Fitting a minibinder to a DUF3095 family protein

A phenylalanine projects from a helix of the target, a DUF3095 family protein from Mesorhizobium, into a site that extends across neighboring strands and loops. All structures and binding effects described here are computed predictions, not experimental measurements.

Target sequence: MLLALDDAISTAVLAGRGADAEIFGVIDLTSKNEAGIGAITLGRAIQFVANASVLGYDVRGAMVLYGEPGTPSLRVWDCEHLWAQYGGALLQP

Starting minibinder, 63 residues: MSELDRALDLLNRAVSGPESRRREVKRLFDRFIKPDGELLSSRSHRHGARYRRERRERRRAAQ

Predicted structure:
């Protein structure tokens, strides 16, 4: 994803990093079932999706869901970009 | 700090670490990772409909 996330989206994600989010669509390669985390902050969800492949999860189908209905989900490429751009700032209160 | 936050801090350190550490950290996530069916059957799941729609679209695109 060489085209960056919209600045408005990136700014809203950073501002909302402490809000509730959910992760779906993670695959544990051992079980091959889709799974996720139902109670996590947005910033931590981005951290997880951006890094979880090192633990043996397949995150290609993962989605981070947050905000109001209609809010675009974050996919793995979005999370990798946001993590590279903001890093630990996503984890600060 | 929640136990999930601690596990995520350990994940951050494990990224460049040995495989044995990555295996240990993965075990910490076993209690937090729930099958999608379990998440979607919760009374108060907030985003289940959005996820189901996008999963269907993803599966259709992969045909």
């Amino acid at each position: 994803m060489l085209l960056a996330l919209d600045d408005a989206i990136s700014t809203a994600v950073l501002a909302g990093r402490g809000a509730d989010a959910e992760i779906f669509g993670v695959i544990d390669l051992t079980s091959k079932n889709e799974a996720g985390i139902g109670a996590i902050t947005l910033g931590r969800a981005i951290q997880f999706v951006a890094n979880a492949s090192v633990l043996g999860y397949d995150v290609r189908g993962a989605m981070v869901l947050y905000g109001e209905p209609g809010t675009p989900s974050l996919r793995v490429w979005d999370c990798e970009h946001l993590w590279a751009q903001y890093g630990g700032a996503l984890l600060q209160p | 700090m929640s136990e999930l936050d601690r596990a995520l801090d350990l994940l951050n350190r494990a990224v460049s670490g040995p495989e044995s550490r990555r295996r240990e950290v993965k075990r910490l996530f076993d209690r937090f990772i729930k099958p999608d069916g379990e998440l979607l059957s919760s009374r108060s799941h907030r985003h289940g409909a959005r996820y189901r729609r996008e999963r269907r679209e993803r599966r259709r695109a992969a045909q």

The binder surrounds this phenylalanine, target Phe48, with its own Leu8, Leu11, Phe29 and Ile33. Binder Asp5 and Asp9 form salt bridges with target Arg44, while the third and fourth helices lie against the target's strands. Every mutation below is in the binder.

The p.Phe32Trp mutant is expected to bind more weakly than the starting design. Either ring, on the second helix, only grazes target Gly36 and Ile37, so local contacts explain little, although binder Leu4 loses its contact with target Ile37.

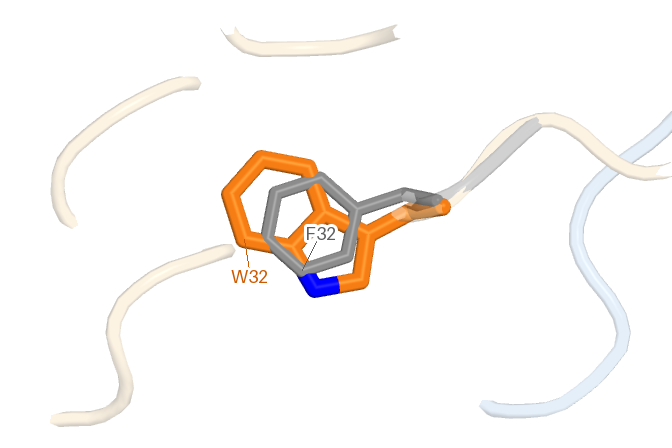
Mutation p.Phe32Trp, with the old side chain gray and the new one orange; target residues, blue in close-ups, are too distant to appear here. The close-ups each come from a single predicted structure, whose polar contacts are dashed; the text goes by what most predictions agree on, which may be fewer bonds.

The predicted effect of p.Leu8Arg is a large reduction in binding. Leu8, on the first helix, rests against target Arg44, Gln47 and Phe48, whereas the mutant cannot be placed reliably on the target. A positive charge probably suits neither the aromatic ring nor the neighboring arginine.

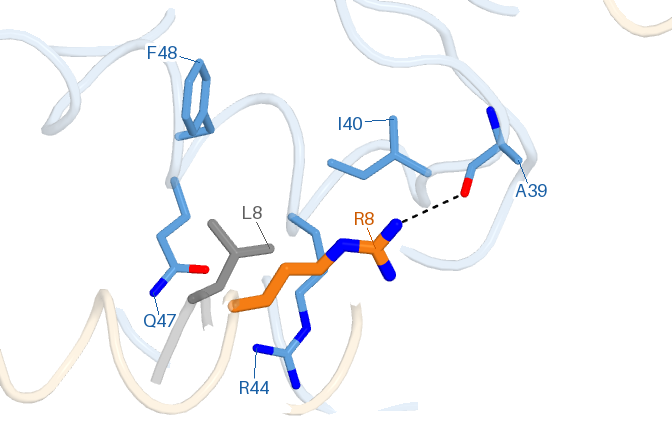
Mutation p.Leu8Arg beside target Arg44, Gln47 and Phe48.

Carrying p.Leu8Val, the binder is predicted to be weaker than the starting design. Valine still meets target Arg44 and picks up Leu91, but no longer packs against Gln47 or Phe48. Hydrophobicity apparently needs to come with leucine's reach.

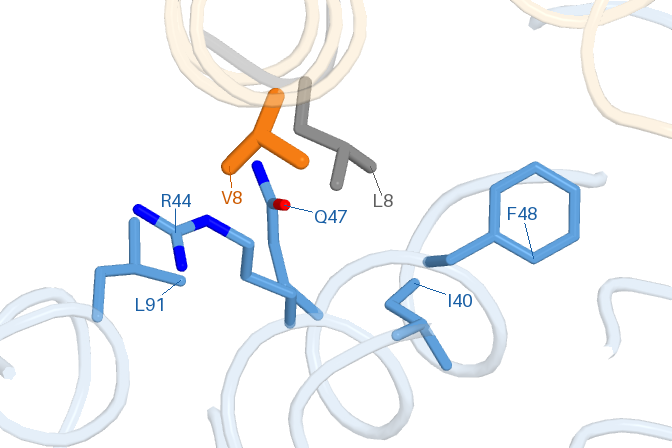
Mutation p.Leu8Val with target Arg44, Phe48 and Leu91.

For p.Arg50Phe, the prediction is a neutral change. On the fourth helix, the ring keeps arginine's contact with target Leu65 and trades hydrogen bonds to the backbone of target Tyr66 and Thr71 for packing against Gly70. Gain and loss may cancel, and the mutation is not kept.

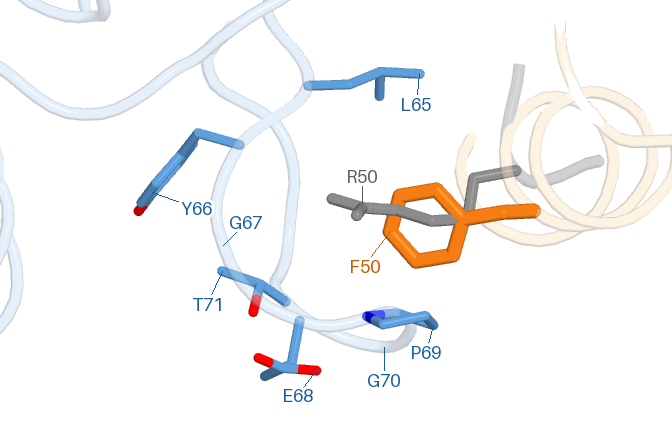
Mutation p.Arg50Phe along target Leu65 to Thr71.

The p.Ile33Met mutant is expected to bind on par with the starting design, which stays. From the loop after the second helix, methionine retains target Ile37, Phe48 and Tyr57 and also reaches Val26, Ala35 and Gly36. The cost of ordering a flexible side chain may offset that wider contact.

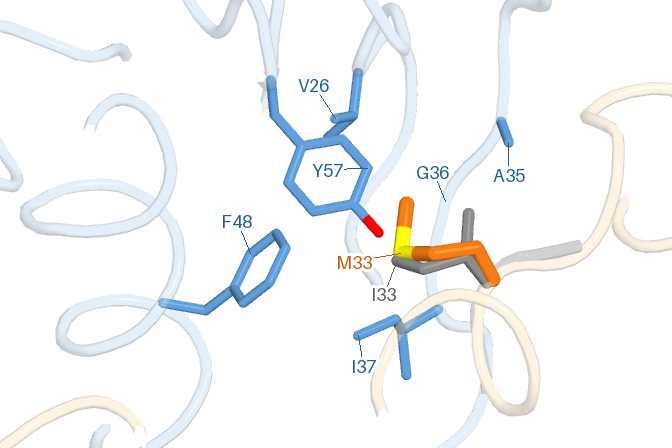
Mutation p.Ile33Met among target Val26, Ile37, Phe48 and Tyr57.

The computed effect of p.Glu54Leu is neutral, and it is set aside. This fourth-helix position stays against target Met63 but gives up a hydrogen bond to target Ser73, which suggests that the bond is dispensable.

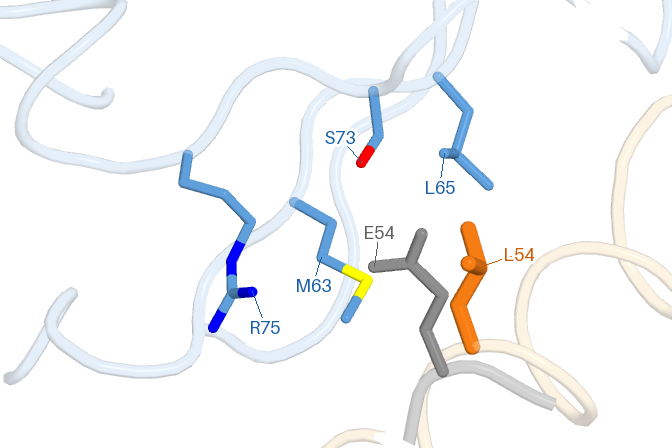
Mutation p.Glu54Leu near target Met63 and Ser73.

With p.Leu4Ala + p.Asn12Phe + p.Lys26Ile, the binder is predicted to be weaker than the starting design. Phe12 covers target Gln47, Phe48, Asn51 and Leu55, where asparagine made little contact. However, Ala4 withdraws from target Ile37 and Ile40, and Ile26 loses lysine's salt bridge to target Asp28 and its packing against Leu55 and Tyr57. The losses plausibly outweigh the gain, but their shares cannot be separated.

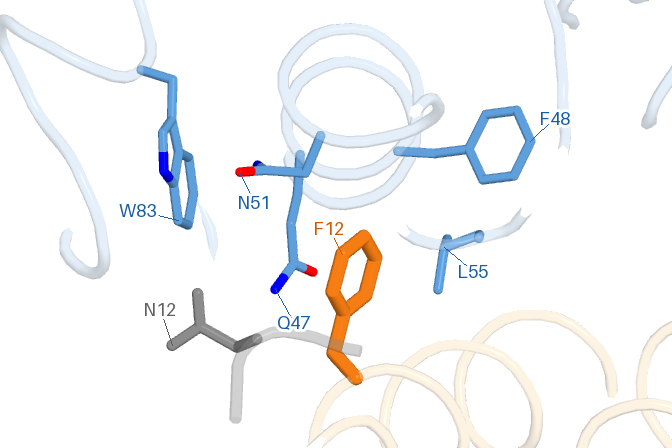
Mutation p.Asn12Phe facing target Gln47, Phe48, Asn51 and Leu55.

For p.Leu4Glu, the prediction is a worse binder. Leucine, early in the first helix, leans on target Ile37 and Ile40, while glutamate finds no lasting partner. A carboxylate is presumably a poor match for this hydrocarbon surface.

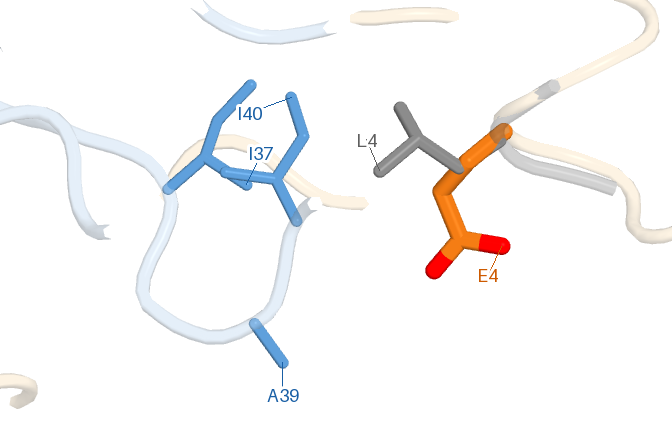
Mutation p.Leu4Glu near target Ile37, Ala39 and Ile40.

The p.His47Phe mutant is expected to bind more strongly than the starting design and becomes the best design so far. In the loop before the fourth helix, phenylalanine preserves histidine's packing against target Glu22, Leu65 and Tyr66 and adds Ala21, though a backbone hydrogen bond to Glu22 lapses. The larger, less polar ring probably covers this patch better.

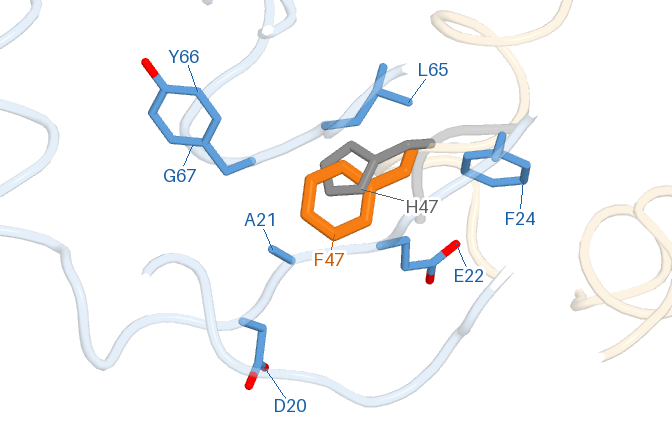
Mutation p.His47Phe with target Ala21, Glu22, Leu65 and Tyr66.

The predicted effect of p.Asp36Thr, judged against that new design, is an improvement, and it too is carried forward. Aspartate on the third helix holds a negative charge beside target Glu34. Threonine packs less widely, but keeps the main-chain pairing with Glu34 and hydrogen bonds to the backbone of target Glu34 and Ala35. These bonds and relief of repulsion likely explain the gain.

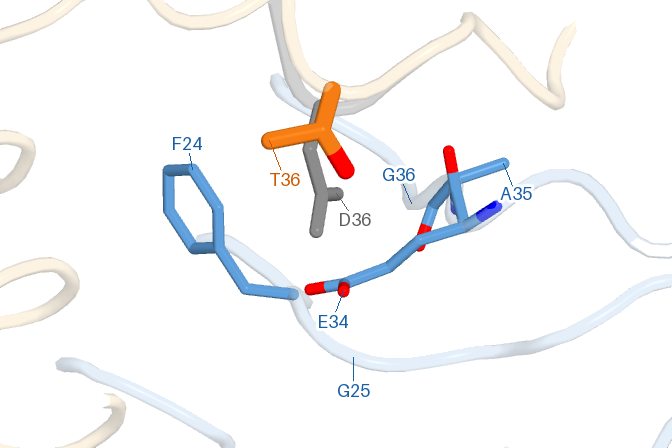
Mutation p.Asp36Thr beside target Phe24, Glu34 and Ala35.

Carrying p.Phe29His, the binder is predicted to be far weaker than the best design so far. Histidine on the second helix keeps target Leu55 and hydrogen bonds to Tyr57, but leaves Phe48. The binder shifts, and its Lys26 loses the salt bridge to target Asp28. A polar ring seems unable to anchor this hydrophobic cluster.

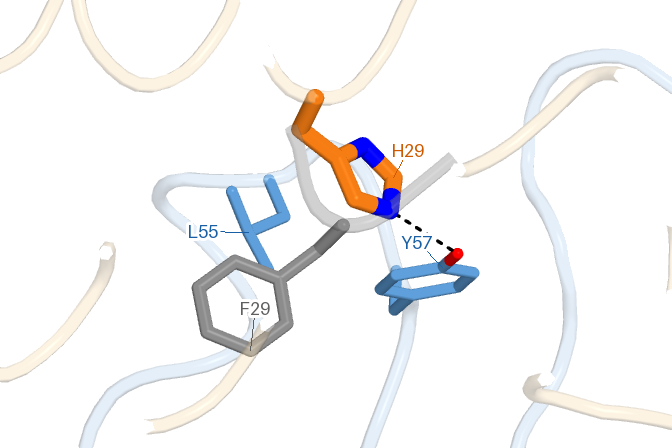
Mutation p.Phe29His near target Leu55 and Tyr57, with the old binder superimposed on the new pose.

For p.Val15Tyr + p.Val25Arg + p.Phe47Val, the prediction is a much worse binder. Beforehand, Val15 touches target Asn51, Val25 touches target Leu55, and Phe47 covers the patch around target Tyr66. The mutant has no dependable modelled arrangement, so crowding, buried charge and loss of the ring all remain possible causes.

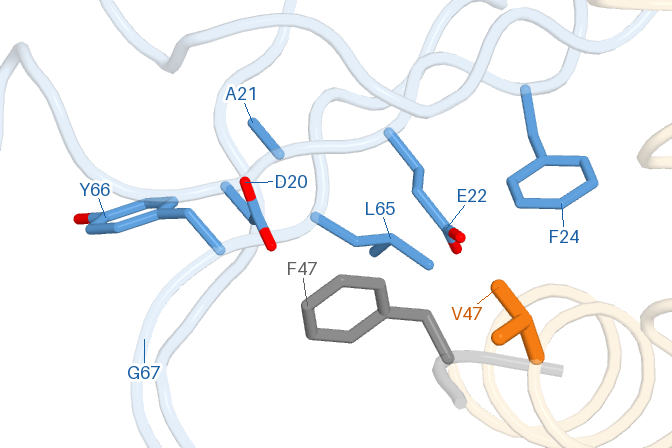
Mutation p.Phe47Val with target Ala21, Glu22, Leu65 and Tyr66.

The p.Leu8His mutant is expected to bind more weakly than the best design so far. Histidine gains a side-chain hydrogen bond to target Gln47 but, like valine, loses Phe48. The polar bond apparently cannot repay the missing nonpolar contact.

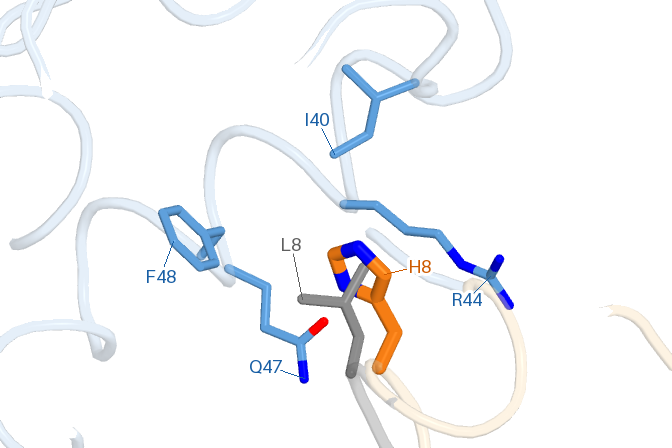
Mutation p.Leu8His beside target Arg44, Gln47 and Phe48.

The computed effect of p.Val15Pro + p.Ile33Phe + p.Glu54Leu is a large reduction in binding. Position 15 moves from target Asn51 to Val54, Phe33 makes the same contacts as methionine did, and Leu54 again releases target Ser73. These contacts hardly explain the drop. Leu54 alone was neutral earlier, so suspicion falls on proline distorting the first helix or on the bulk of Phe33.

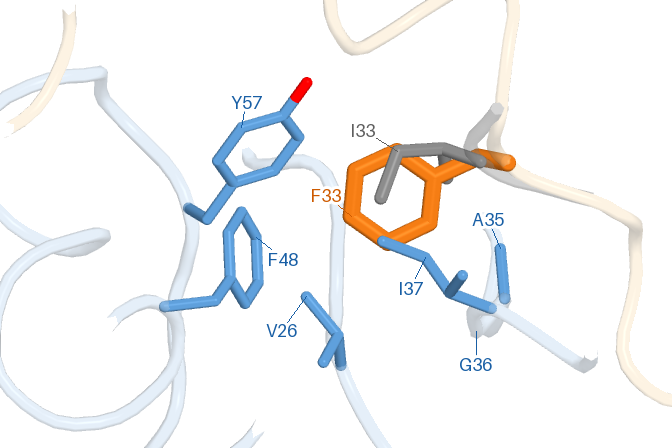
Mutation p.Ile33Phe among target Val26, Ile37, Phe48 and Tyr57.

With p.Arg58Tyr, predicted binding is about that of the best design so far, which is retained. Tyrosine on the fourth helix removes a positive charge beside target Arg75 but surrenders contact with target Gly61 and Met63, perhaps an even exchange.

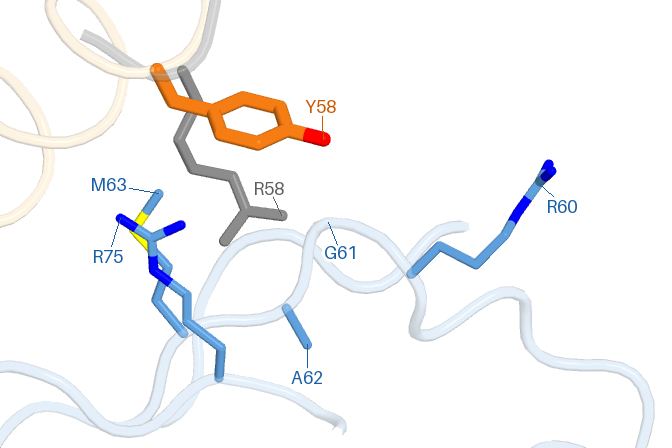
Mutation p.Arg58Tyr near target Gly61, Met63 and Arg75.

For p.Thr36Tyr + p.Arg50Asn + p.Arg58Tyr, the prediction is far weaker binding. Tyr36 reaches target Phe24 but lacks threonine's side-chain bonds to the target backbone. Asn50 bonds to target Gly70 in place of Tyr66, Gly67 and Thr71, and Tyr58 scarcely reaches target Arg75. Binder Tyr51 and Arg55 also let go of target Glu34, so erosion of that polar network may contribute, though no single mutation can be blamed.

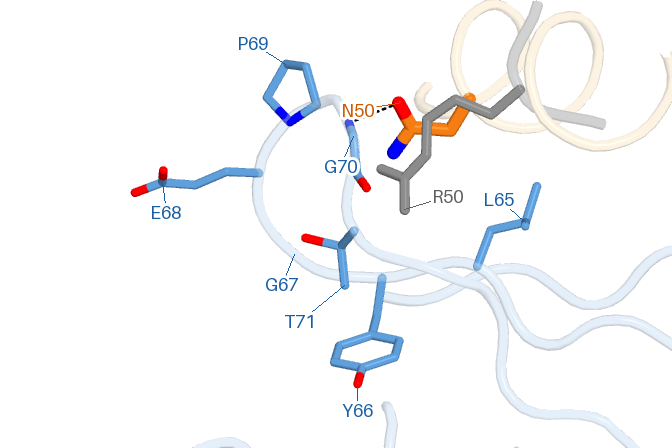
Mutation p.Arg50Asn along target Leu65 to Thr71.

The p.Gly37Glu + p.His45Ser + p.Glu54Leu mutant is expected to bind more strongly than the best design so far, and all three mutations are kept. In the binder's loop, Ser45 hydrogen bonds to target Glu22, which histidine only brushed, and Phe47 gains a backbone bond to the same glutamate. Leu54 drops the bond to target Ser73 but now spans Met63 and Leu65, while binder position 37 has no consistent partner before or after. Since Leu54 alone was neutral earlier, the gain may come from its companions or from the combination.

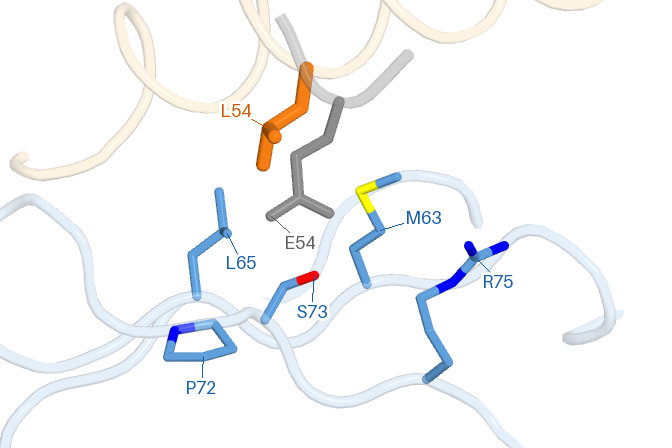
Mutation p.Glu54Leu with target Met63, Leu65 and Ser73.

The predicted effect of p.Asp5Trp on this updated design is a reduction in binding. Tryptophan on the first helix spreads over target Ile40, Thr41 and Arg44 but forfeits aspartate's salt bridge to that arginine. Charge pairing appears to be worth more here than added surface.

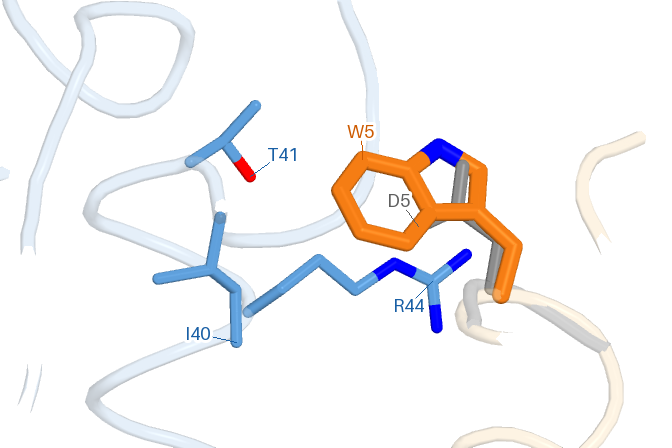
Mutation p.Asp5Trp beside target Ile40, Thr41 and Arg44.

Carrying p.Phe32Gln, the binder is predicted to match the best design so far, and the mutation is not adopted. Glutamine, like phenylalanine, merely skims target Gly36 and Ile37. This peripheral position seems to tolerate polarity better than the bulk of tryptophan.

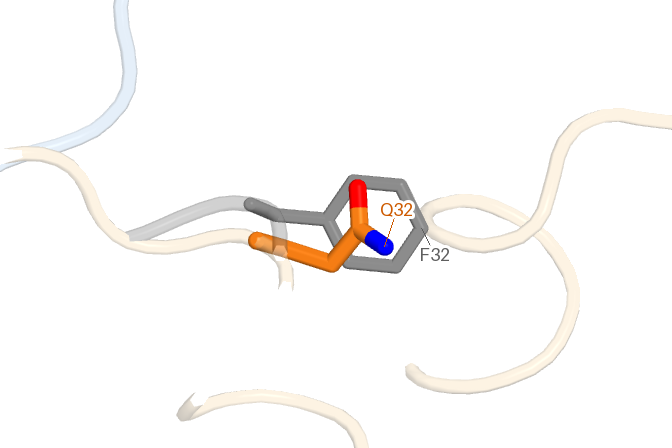
Mutation p.Phe32Gln, with no target residue near enough to draw.

The best design overall carries p.Asp36Thr + p.Gly37Glu + p.His45Ser + p.His47Phe + p.Glu54Leu. It is predicted to bind far better than the starting design, and its interface is modelled with confidence.

Final sequence: MSELDRALDLLNRAVSGPESRRREVKRLFDRFIKPTEELLSSRSSRFGARYRRLRRERRRAAQ

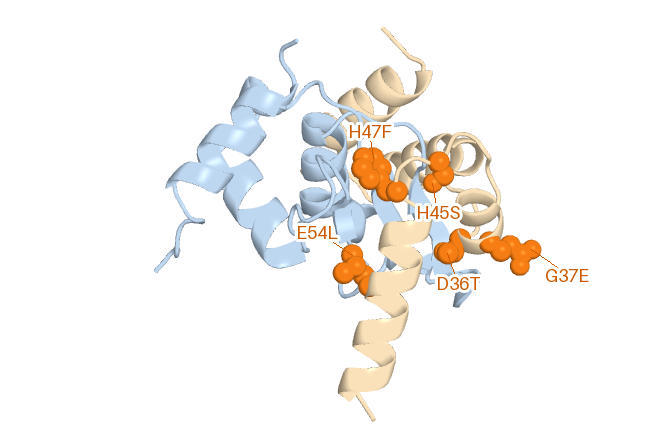
The final complex, with the target pale blue, the binder pale orange and the side chains that differ from the start as orange spheres.

Around target Phe48 and its hydrophobic neighbors, the predictions favor nonpolar binder side chains of suitable reach: leucine at positions 4 and 8, phenylalanine at 29, and isoleucine or methionine at 33. At the rim they favor binder Asp5 opposite target Arg44. The salt bridges from binder Asp9 and Lys26 also persist, though neither is tested alone.

Along the target's strands, the predictions favor an uncharged hydrogen bond donor, threonine, at binder position 36 and a nonpolar ring at 47, with binder Glu37, Ser45 and Leu54 supported only as a group. Binder positions 50 and 58 each tolerate an aromatic replacement. The changes to avoid are charge at binder position 4, a shorter or polar side chain at 8, a polar ring at 29, and tryptophan at 5 or 32.